Target, a PadR family transcriptional regulator from Eubacteriales: MARGRSNFKMGTVEMIVLFLLQKQNLYGYQLTTLIKKQSNGNVIVTESTLYPTLYKLLKNGYISDREMPIGKRRIRVYYHLEDAGKDCLADLLEDYHEITVGIERILTSNLEFTEGKDESGD
Starting binder, an antibody Fv with heavy chain H: and light chain L:, VH: EVQLQQSGAELVRPGALVKLSCKASGFTFSSAYMHWVKQRPEQGLEWIGRIRPRKGKIIYDPKFQGKASITADTSSNTAYLQLSSLTSEDTAVYYCARPSLATYFRPLAYWGQGTSVTVSS VL: DIQMTQSPASLSVSVGETVTITCRASENIIKYLAWYQQKQGKSPQLLVYAASNLADGVPSRFSGSGSGTQYSLKINSLQSEDFGNYYCQHNIVGLPSTFGGGTKLEIK

A model of the two together, with the target as the first chain:
Amino acid sequence: MARGRSNFKMGTVEMIVLFLLQKQNLYGYQLTTLIKKQSNGNVIVTESTLYPTLYKLLKNGYISDREMPIGKRRIRVYYHLEDAGKDCLADLLEDYHEITVGIERILTSNLEFTEGKDESGD
Amino acid sequence: EVQLQQSGAELVRPGALVKLSCKASGFTFSSAYMHWVKQRPEQGLEWIGRIRPRKGKIIYDPKFQGKASITADTSSNTAYLQLSSLTSEDTAVYYCARPSLATYFRPLAYWGQGTSVTVSS
Amino acid sequence: DIQMTQSPASLSVSVGETVTITCRASENIIKYLAWYQQKQGKSPQLLVYAASNLADGVPSRFSGSGSGTQYSLKINSLQSEDFGNYYCQHNIVGLPSTFGGGTKLEIK
């Protein structure tokens, strides 16, 4: 299993970010921290992956952002899941479900073969 | 707060058609899934099918193909179950339900109160 | 279609006893299994999802287990409010879902 840096996870970062945002508004450090914590360190999303993903989600109107001053010169940007983003998440979850269920059934099946004959009429 | 409000009881004759409604509130209806479940008197639960309102994507149990028609109207946040060619076998309580969106596995966490349909000659 | 065979069909037991209800799937459902409780005259309520996760507010005396085609619901130290009907359901995405035949849990 990849340890959070493999290309295996590339198509899922949008889905994971949208999923976390449906529970509350979050800022970038919270997103990276939650992903690492909830995956027991098996999924790690770096800033170089996260912020391009957030930009794409913002551009498409799936999320919105709000700057919030904290302390003396620091700004924290919170992200919010929009209704269009909820619909996008539903699509992404459906696709992921179908693929992973198919894969899991393959990986957990007991396969029996009869001497290499898959196309035998008999 | 998620709420599913179903239409009132129906008394109908064999061969007729009935359309039941389930009005949703407290969530984004267009992107959710809406399920329909049948329960005959003193019998178990039977899954009829589900729809995703925005996409119009529907899956039916094969047993209900041709009997049930599931639709949704996103402008009124209402899902519908239409039952055709009614027989005594269709006498049942019909539930609408929505899966939890808080979990990947999507169990049916929210249920309407049920609509009783009685088919009698 | 994936068929769900639930047993027993009914149980007559006393408060304080431990009960186990089983559900067998005709195919591997990879823990896409939920349990529901339905009290007389009420809508079903979710108890367990993903085979073993308790829904919010469900007492810890309930537990689910299983994998592959074999699943069970266990109720430890049964309480008077636990009597009613219990149903399993597979909910694999993209396939028609099915319920088990149900188990009626009655007071002895």
Every structure and every comparison of binding described here comes from computation, not from measurement.

The first mutant carries four edits to the starting binder, which serves as the template: alanine H:102 to leucine, glutamate L:27 to tyrosine, tyrosine L:32 to arginine and isoleucine L:92 to leucine. It is predicted to bind worse, so the template stays as it was. Binder residues carry a chain prefix and are numbered sequentially along each chain; residues without a prefix belong to the target. In the template, H:Ala102, in CDR-H3, only grazes Phe19 and Lys23. In CDR-L1, L:Glu27 forms a salt bridge with Arg105, while L:Tyr32 hydrogen-bonds to His97 and rests against His97 and Val101. L:Ile92, in CDR-L3, also lies against Val101. The mutant's model is too uncertain to say what the new side chains touch. One plausible cost is the lost negative charge opposite Arg105, but with four edits made together none can be singled out.

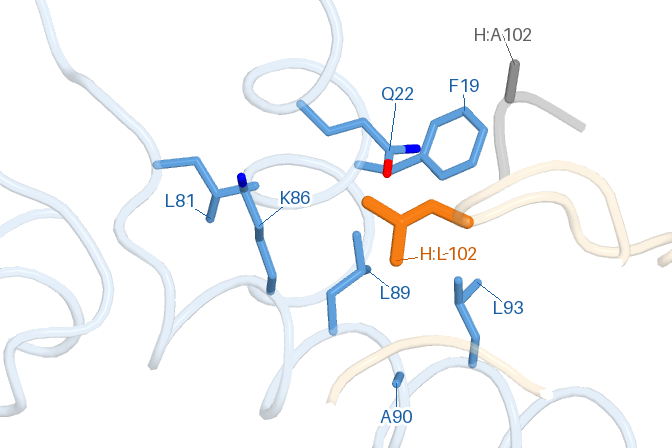
H:Ala102 to leucine, with the variant laid onto the earlier design's pose (old side chain gray, new one orange, target residues blue), near Phe19, Gln22, Lys86 and Leu89. These views use one predicted model apiece and draw its polar contacts as dashes; only those that persist from model to model count as bonds in the text.

The next mutant combines arginine H:50 to lysine, tyrosine H:104 to arginine and asparagine L:28 to glutamine. It is predicted to bind about as well as the template, which is kept. H:Arg50, in CDR-H2, starts with a salt bridge to Glu94; the lysine keeps the positive charge but holds no lasting contact. H:Tyr104, in CDR-H3, begins packed against Tyr96 and His97, with hydrogen bonds to His97 and Thr100; the arginine keeps only the packing against His97. L:Gln28 retains the backbone hydrogen bond to Arg105 but loses the one to Thr108. The whole pose shifts as well: H:Tyr33 trades a hydrogen bond with Glu94 for one with Glu98, and H:Ser31 leaves Asp87 for Ala90 and Asp91. These new contacts may roughly offset the lost ones.

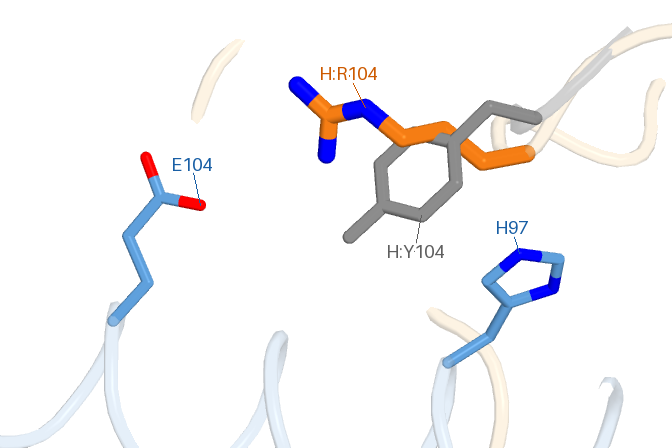
H:Tyr104 to arginine, with the old binder laid onto the new pose, beside His97 and Glu104.

Another mutant brings together alanine H:102 to leucine, proline H:107 to alanine and tyrosine L:32 to lysine. In silico it performs level with the template, and the edits are not carried forward. H:Leu102 now packs against Gln22, where the alanine had little reach. Position H:107, also in CDR-H3, has no lasting target contact with either residue. L:Lys32 gives up the tyrosine's contacts with His97 and keeps only a faint touch on Val101. Elsewhere, H:Tyr104 loses its hydrogen bond to Thr100 and H:Arg106 its packing against Leu93. The larger side chain at H:102 may make up for some of these losses.

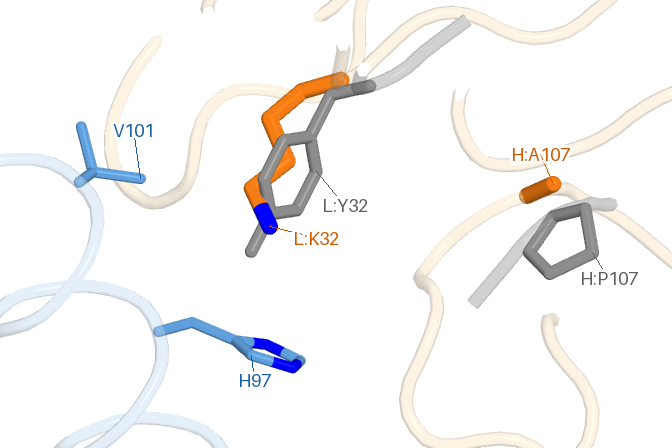
L:Tyr32 to lysine and H:Pro107 to alanine, with His97 and Val101 of the target.

Next come serine H:31 to threonine, isoleucine L:30 to leucine and valine L:93 to isoleucine. The mutant is expected neither to help nor to hurt, and the template remains. H:Thr31, in CDR-H1, covers Lys86 as well as Asp87, which the serine already touched. L:Leu30 keeps the isoleucine's packing against Val101 and Glu104, and L:Ile93 adds Glu94 to the valine's contact with His97. A hydrogen bond between L:Asn28 and Thr108 disappears. All three edits are small changes in size or shape, which fits a small effect.

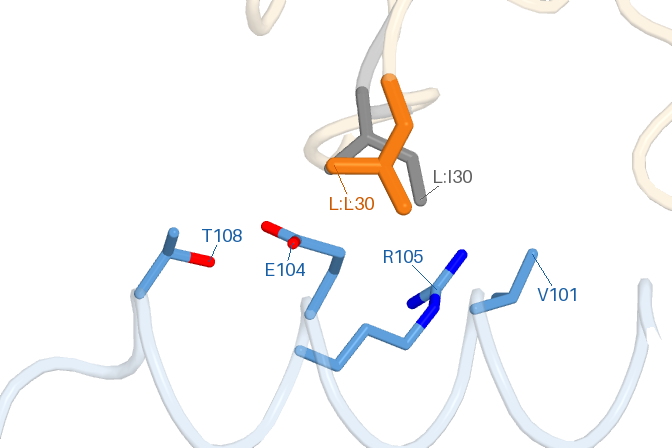
L:Ile30 to leucine, among Val101, Glu104, Arg105 and Thr108.

The following mutant pairs serine H:30 to threonine with lysine H:55 to arginine. It too is predicted to match the template, which is retained. H:Ser30 merely brushes Asp87, whereas H:Thr30 hydrogen-bonds to it. H:Arg55 preserves the lysine's salt bridge with Asp91. Around them, the backbone of H:Ser31 gains a hydrogen bond to Asp87 while its packing there is lost, H:Arg52 drops its salt bridge with Asp87, and H:Arg106 leaves Leu93. The swap at H:55 conserves charge, so little change there is unsurprising.

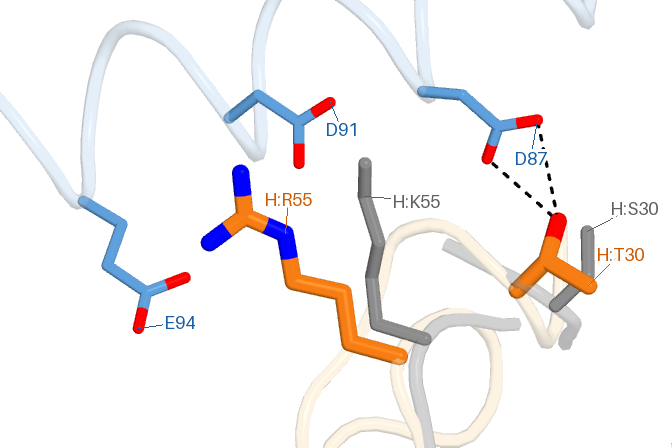
H:Lys55 to arginine and H:Ser30 to threonine, facing Asp87, Asp91 and Glu94.

Now leucine H:101 becomes arginine and glutamate L:27 becomes aspartate. The mutant underperforms the template in silico and is set aside. In the template, the backbone of H:Leu101 hydrogen-bonds to Gln22, and L:Glu27 pairs with Arg105. The new model is not reliable enough to show what replaces these contacts. Aspartate keeps the negative charge but is shorter, so it may not reach Arg105 as well; the large, charged arginine could equally be at fault.

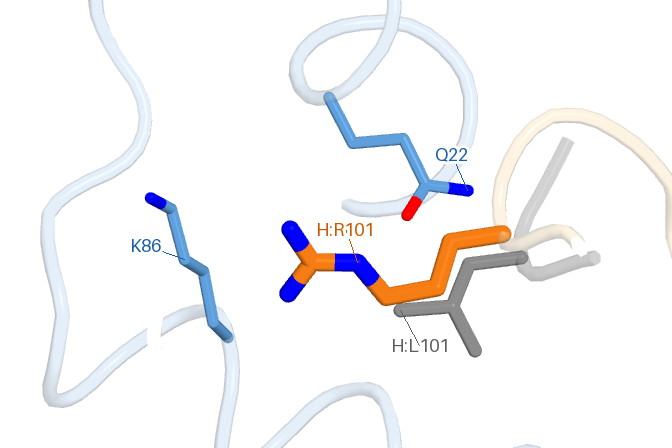
H:Leu101 to arginine, near Gln22 and Lys86.

Three edits follow: arginine H:54 to tyrosine, tyrosine H:104 to glutamate and isoleucine L:30 to phenylalanine. Together they are expected to hurt binding, and the template is unchanged. H:Arg54, in CDR-H2, forms salt bridges with Asp87 and Asp91 and packs against the former. H:Tyr104 contacts Tyr96, His97 and Thr100, and L:Ile30 lies against Val101 and Glu104. No dependable placement emerges for the replacements. Losing the positive charge opposite two aspartates is a likely handicap, though the edits were not tested apart.

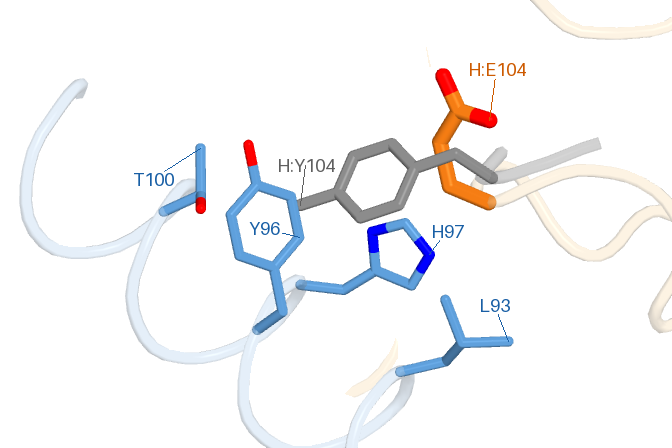
H:Tyr104 to glutamate, near Leu93, Tyr96, His97 and Thr100.

The next mutant contains serine H:30 to threonine, arginine H:106 to glutamine and alanine H:109 to aspartate. It is predicted to bind better, and with all three edits it becomes the template. H:Thr30 again hydrogen-bonds to Asp87, joined by the backbone of H:Ser31, while H:Arg52 loses its salt bridge with Asp87. H:Gln106 has only a slight contact with Leu93, where the arginine had packed, but H:Tyr104 now packs there instead. Position H:109, at the end of CDR-H3, has no lasting target contact before or after. The Asp87 hydrogen bonds also appeared in a mutant that merely drew level, so they do not explain the gain by themselves.

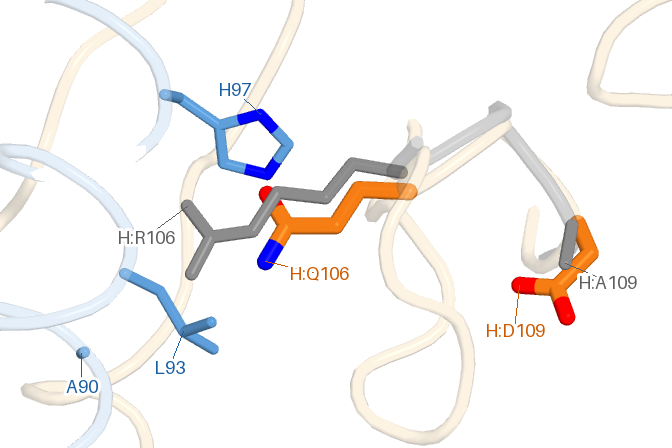
H:Arg106 to glutamine and H:Ala109 to aspartate, with Ala90, Leu93 and His97.

On this new template, serine H:31 is changed to asparagine, arginine H:52 to lysine, lysine H:55 to serine and leucine H:101 to glycine. The mutant is predicted to bind far worse, and none of the edits is kept. Before them, H:Ser31 packs against Lys86 and Asp87 and hydrogen-bonds to Asp87 through its backbone. H:Arg52 and H:Lys55 both form salt bridges with Asp91 and Glu94, and H:Arg52 also packs against Ala90. The backbone of H:Leu101 hydrogen-bonds to Gln22. The new contacts cannot be read with any confidence. Serine at H:55 removes a positive charge facing two acids, which may contribute to the large loss, but the four edits cannot be separated.

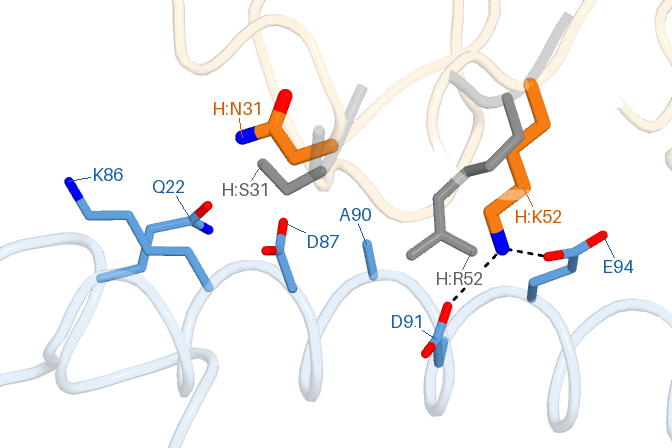
H:Arg52 to lysine and H:Ser31 to asparagine, around Lys86, Asp87, Asp91 and Glu94.

Another four edits are threonine H:28 to serine, lysine H:55 to arginine, alanine H:102 to leucine and isoleucine L:30 to leucine. This mutant outperforms the template in silico and replaces it. H:Arg55 keeps the salt bridges with Asp91 and Glu94, adds one with Asp95, and packs against Asp91. H:Leu102 settles against Gln22, and L:Leu30 keeps its predecessor's contacts with Val101 and Glu104. H:Tyr33 gains packing against Glu94. On the other side of the ledger, H:Ser28 loses the threonine's hydrogen bond to Asp83 and its packing against Lys86, and L:Asn28 no longer bonds to Thr108. The wider reach of arginine at H:55 among the acids may help, although the same edit gave no gain in an earlier combination.

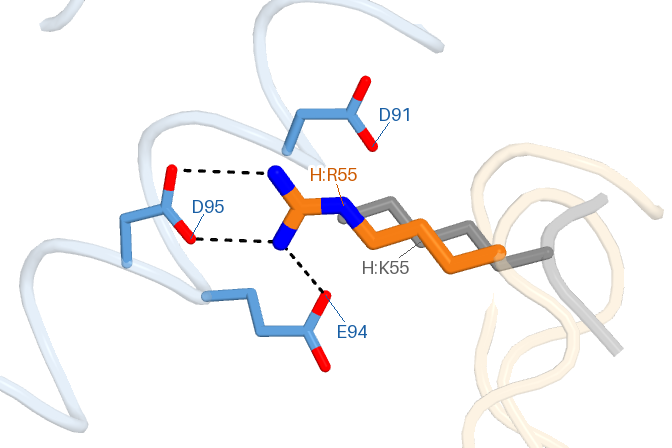
H:Lys55 to arginine, facing Asp91, Glu94 and Asp95.

The mutant after that has threonine H:30 to isoleucine, serine H:31 to asparagine and arginine H:54 to tyrosine. It is predicted to bind worse, leaving the template in place. H:Ile30 cannot keep the threonine's hydrogen bond to Asp87 and packs against Asp83 instead. H:Asn31 still packs against Lys86, but its side chain hydrogen-bonds to the backbone of Asp83, replacing the serine's backbone bond to Asp87. H:Tyr54 lies against Asp83, Ala84 and Asp87 without the arginine's salt bridges to Asp87 and Asp91. H:Arg52, H:Arg55 and H:Lys57 pick up new salt bridges with these aspartates, while H:Arg55 lets go of Glu94 and Asp95. Even so, replacing a charged side chain with a neutral one in such acidic surroundings is a plausible cause of the loss.

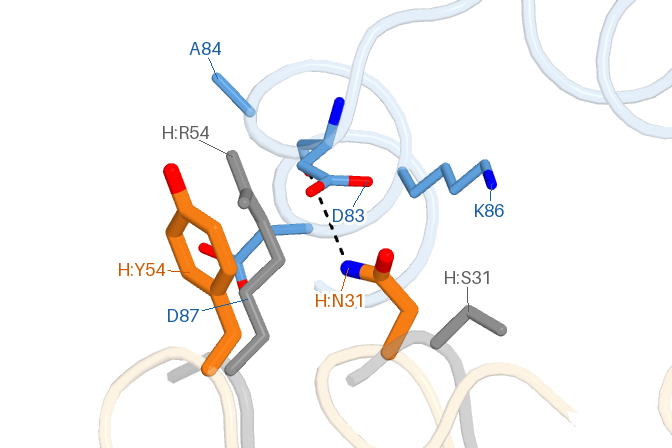
H:Arg54 to tyrosine and H:Ser31 to asparagine, with the old binder laid onto the new pose, near Asp83, Ala84, Lys86 and Asp87.

Next, serine H:31 goes to threonine, leucine H:108 to alanine and valine L:93 to isoleucine. The mutant is expected to help, and it becomes the template. H:Thr31 packs against Lys86, Asp87 and Ala90, though the serine's backbone hydrogen bond to Asp87 is gone. L:Ile93 extends its contact from His97 to Glu98. H:Leu101 gains packing against Ala90 and Glu94, and H:Arg52 shifts its packing from Ala90 to Glu94. A hydrogen bond between H:Tyr104 and His97 is lost. Position H:108, in CDR-H3, touches nothing on the target for long in either form. The slightly larger side chains at H:31 and L:93 may cover more of the target, but both were also present in a mutant that showed no gain.

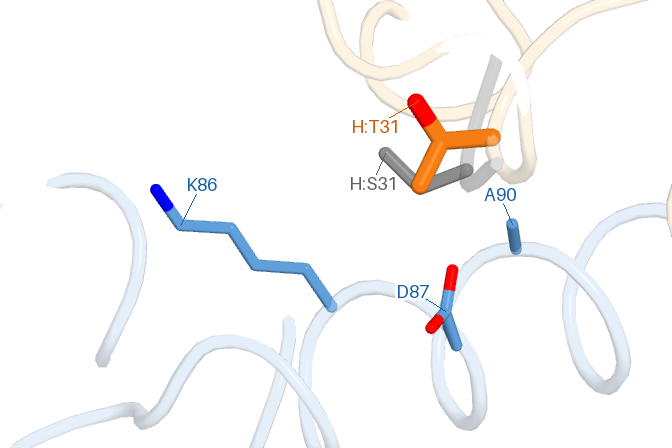
H:Ser31 to threonine, against Lys86, Asp87 and Ala90.

Two prolines in CDR-H3 are then replaced: proline H:99 by valine and proline H:107 by arginine. The resulting mutant is predicted to bind better than the template and takes its place. Neither position makes a lasting target contact before or after. Some contacts elsewhere actually vanish: the hydrogen bonds of H:Gln106 and L:Tyr32 to His97, and the packing of L:Leu30 against Val101. The contacts therefore do not explain this improvement.

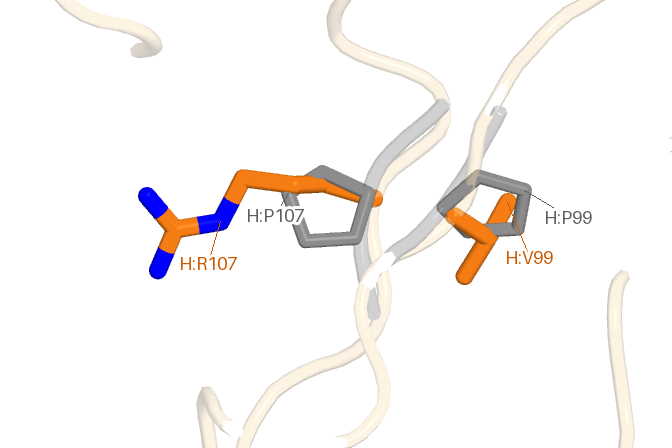
H:Pro99 to valine and H:Pro107 to arginine, with no target residue close enough to be drawn.

The next mutant has threonine H:31 to serine, leucine H:102 to isoleucine and leucine L:30 to lysine. It underperforms the template in silico, and the edits are dropped. H:Ser31 hydrogen-bonds to Asp87 and to the backbone of Lys86, but gives up the threonine's packing against Lys86, Asp87 and Ala90. H:Ile102 keeps the backbone hydrogen bond to Gln22 and the packing against Leu89 and Ala90, but loses Lys86. L:Lys30 exchanges packing against Glu104 for a salt bridge with it, and H:Leu101 no longer packs against Glu94. The new polar contacts may not repay the lost packing.

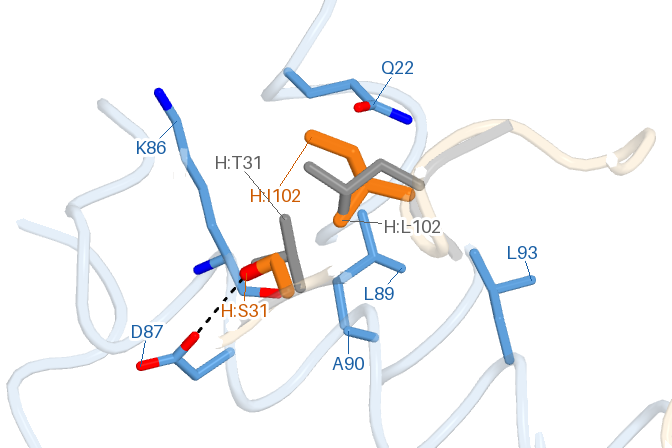
H:Leu102 to isoleucine and H:Thr31 to serine, with Gln22, Lys86, Asp87, Leu89 and Ala90.

The best design overall is therefore the mutant with valine at H:99 and arginine at H:107, which also carries every edit adopted before them. It is predicted to bind far better than the starting binder: VH: EVQLQQSGAELVRPGALVKLSCKASGFSFTTAYMHWVKQRPEQGLEWIGRIRPRRGKIIYDPKFQGKASITADTSSNTAYLQLSSLTSEDTAVYYCARVSLLTYFQRADYWGQGTSVTVSS VL: DIQMTQSPASLSVSVGETVTITCRASENILKYLAWYQQKQGKSPQLLVYAASNLADGVPSRFSGSGSGTQYSLKINSLQSEDFGNYYCQHNIIGLPSTFGGGTKLEIK

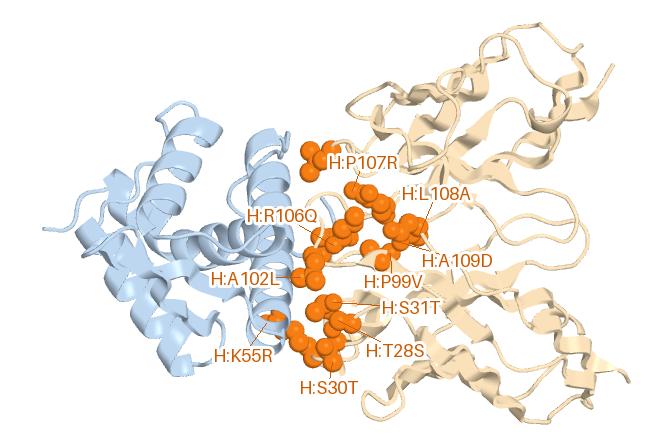
The whole final complex, with the target in pale blue, the binder in pale orange, and the side chains that differ from the start as orange spheres.

What the predictions favor for this target is, first, positive charge in CDR-H2. Its Asp87, Asp91, Glu94, Asp95 and Glu98 form an acidic stretch, met by arginine at H:52, H:54 and H:55 and lysine at H:57. Both mutants with tyrosine at H:54 fared worse, so losing charge there looks unwise, though other edits came with it. At H:55, arginine was neutral in one combination and part of a gain in another. Charge at H:50 seems less critical, since lysine held its place without a lasting contact.

In CDR-H1, threonine suits H:30, where it hydrogen-bonds to Asp87, and H:31, where it packs over Lys86, Asp87 and Ala90. Asparagine at H:31 appeared only in losing combinations. In CDR-H3, leucine at H:101 and H:102 offers packing near Ala90; arginine or glycine at H:101 is best avoided. H:Tyr104 sits against His97, where arginine was tolerated in one combination but glutamate featured in a loss.

The light chain favors glutamate at L:27 opposite Arg105, and medium-sized hydrophobic residues at L:30 and L:93. Phenylalanine and lysine at L:30 both came with losses. Finally, H:99 and H:107 are a reminder that residues without target contacts can still matter to a prediction, even when the model does not show why.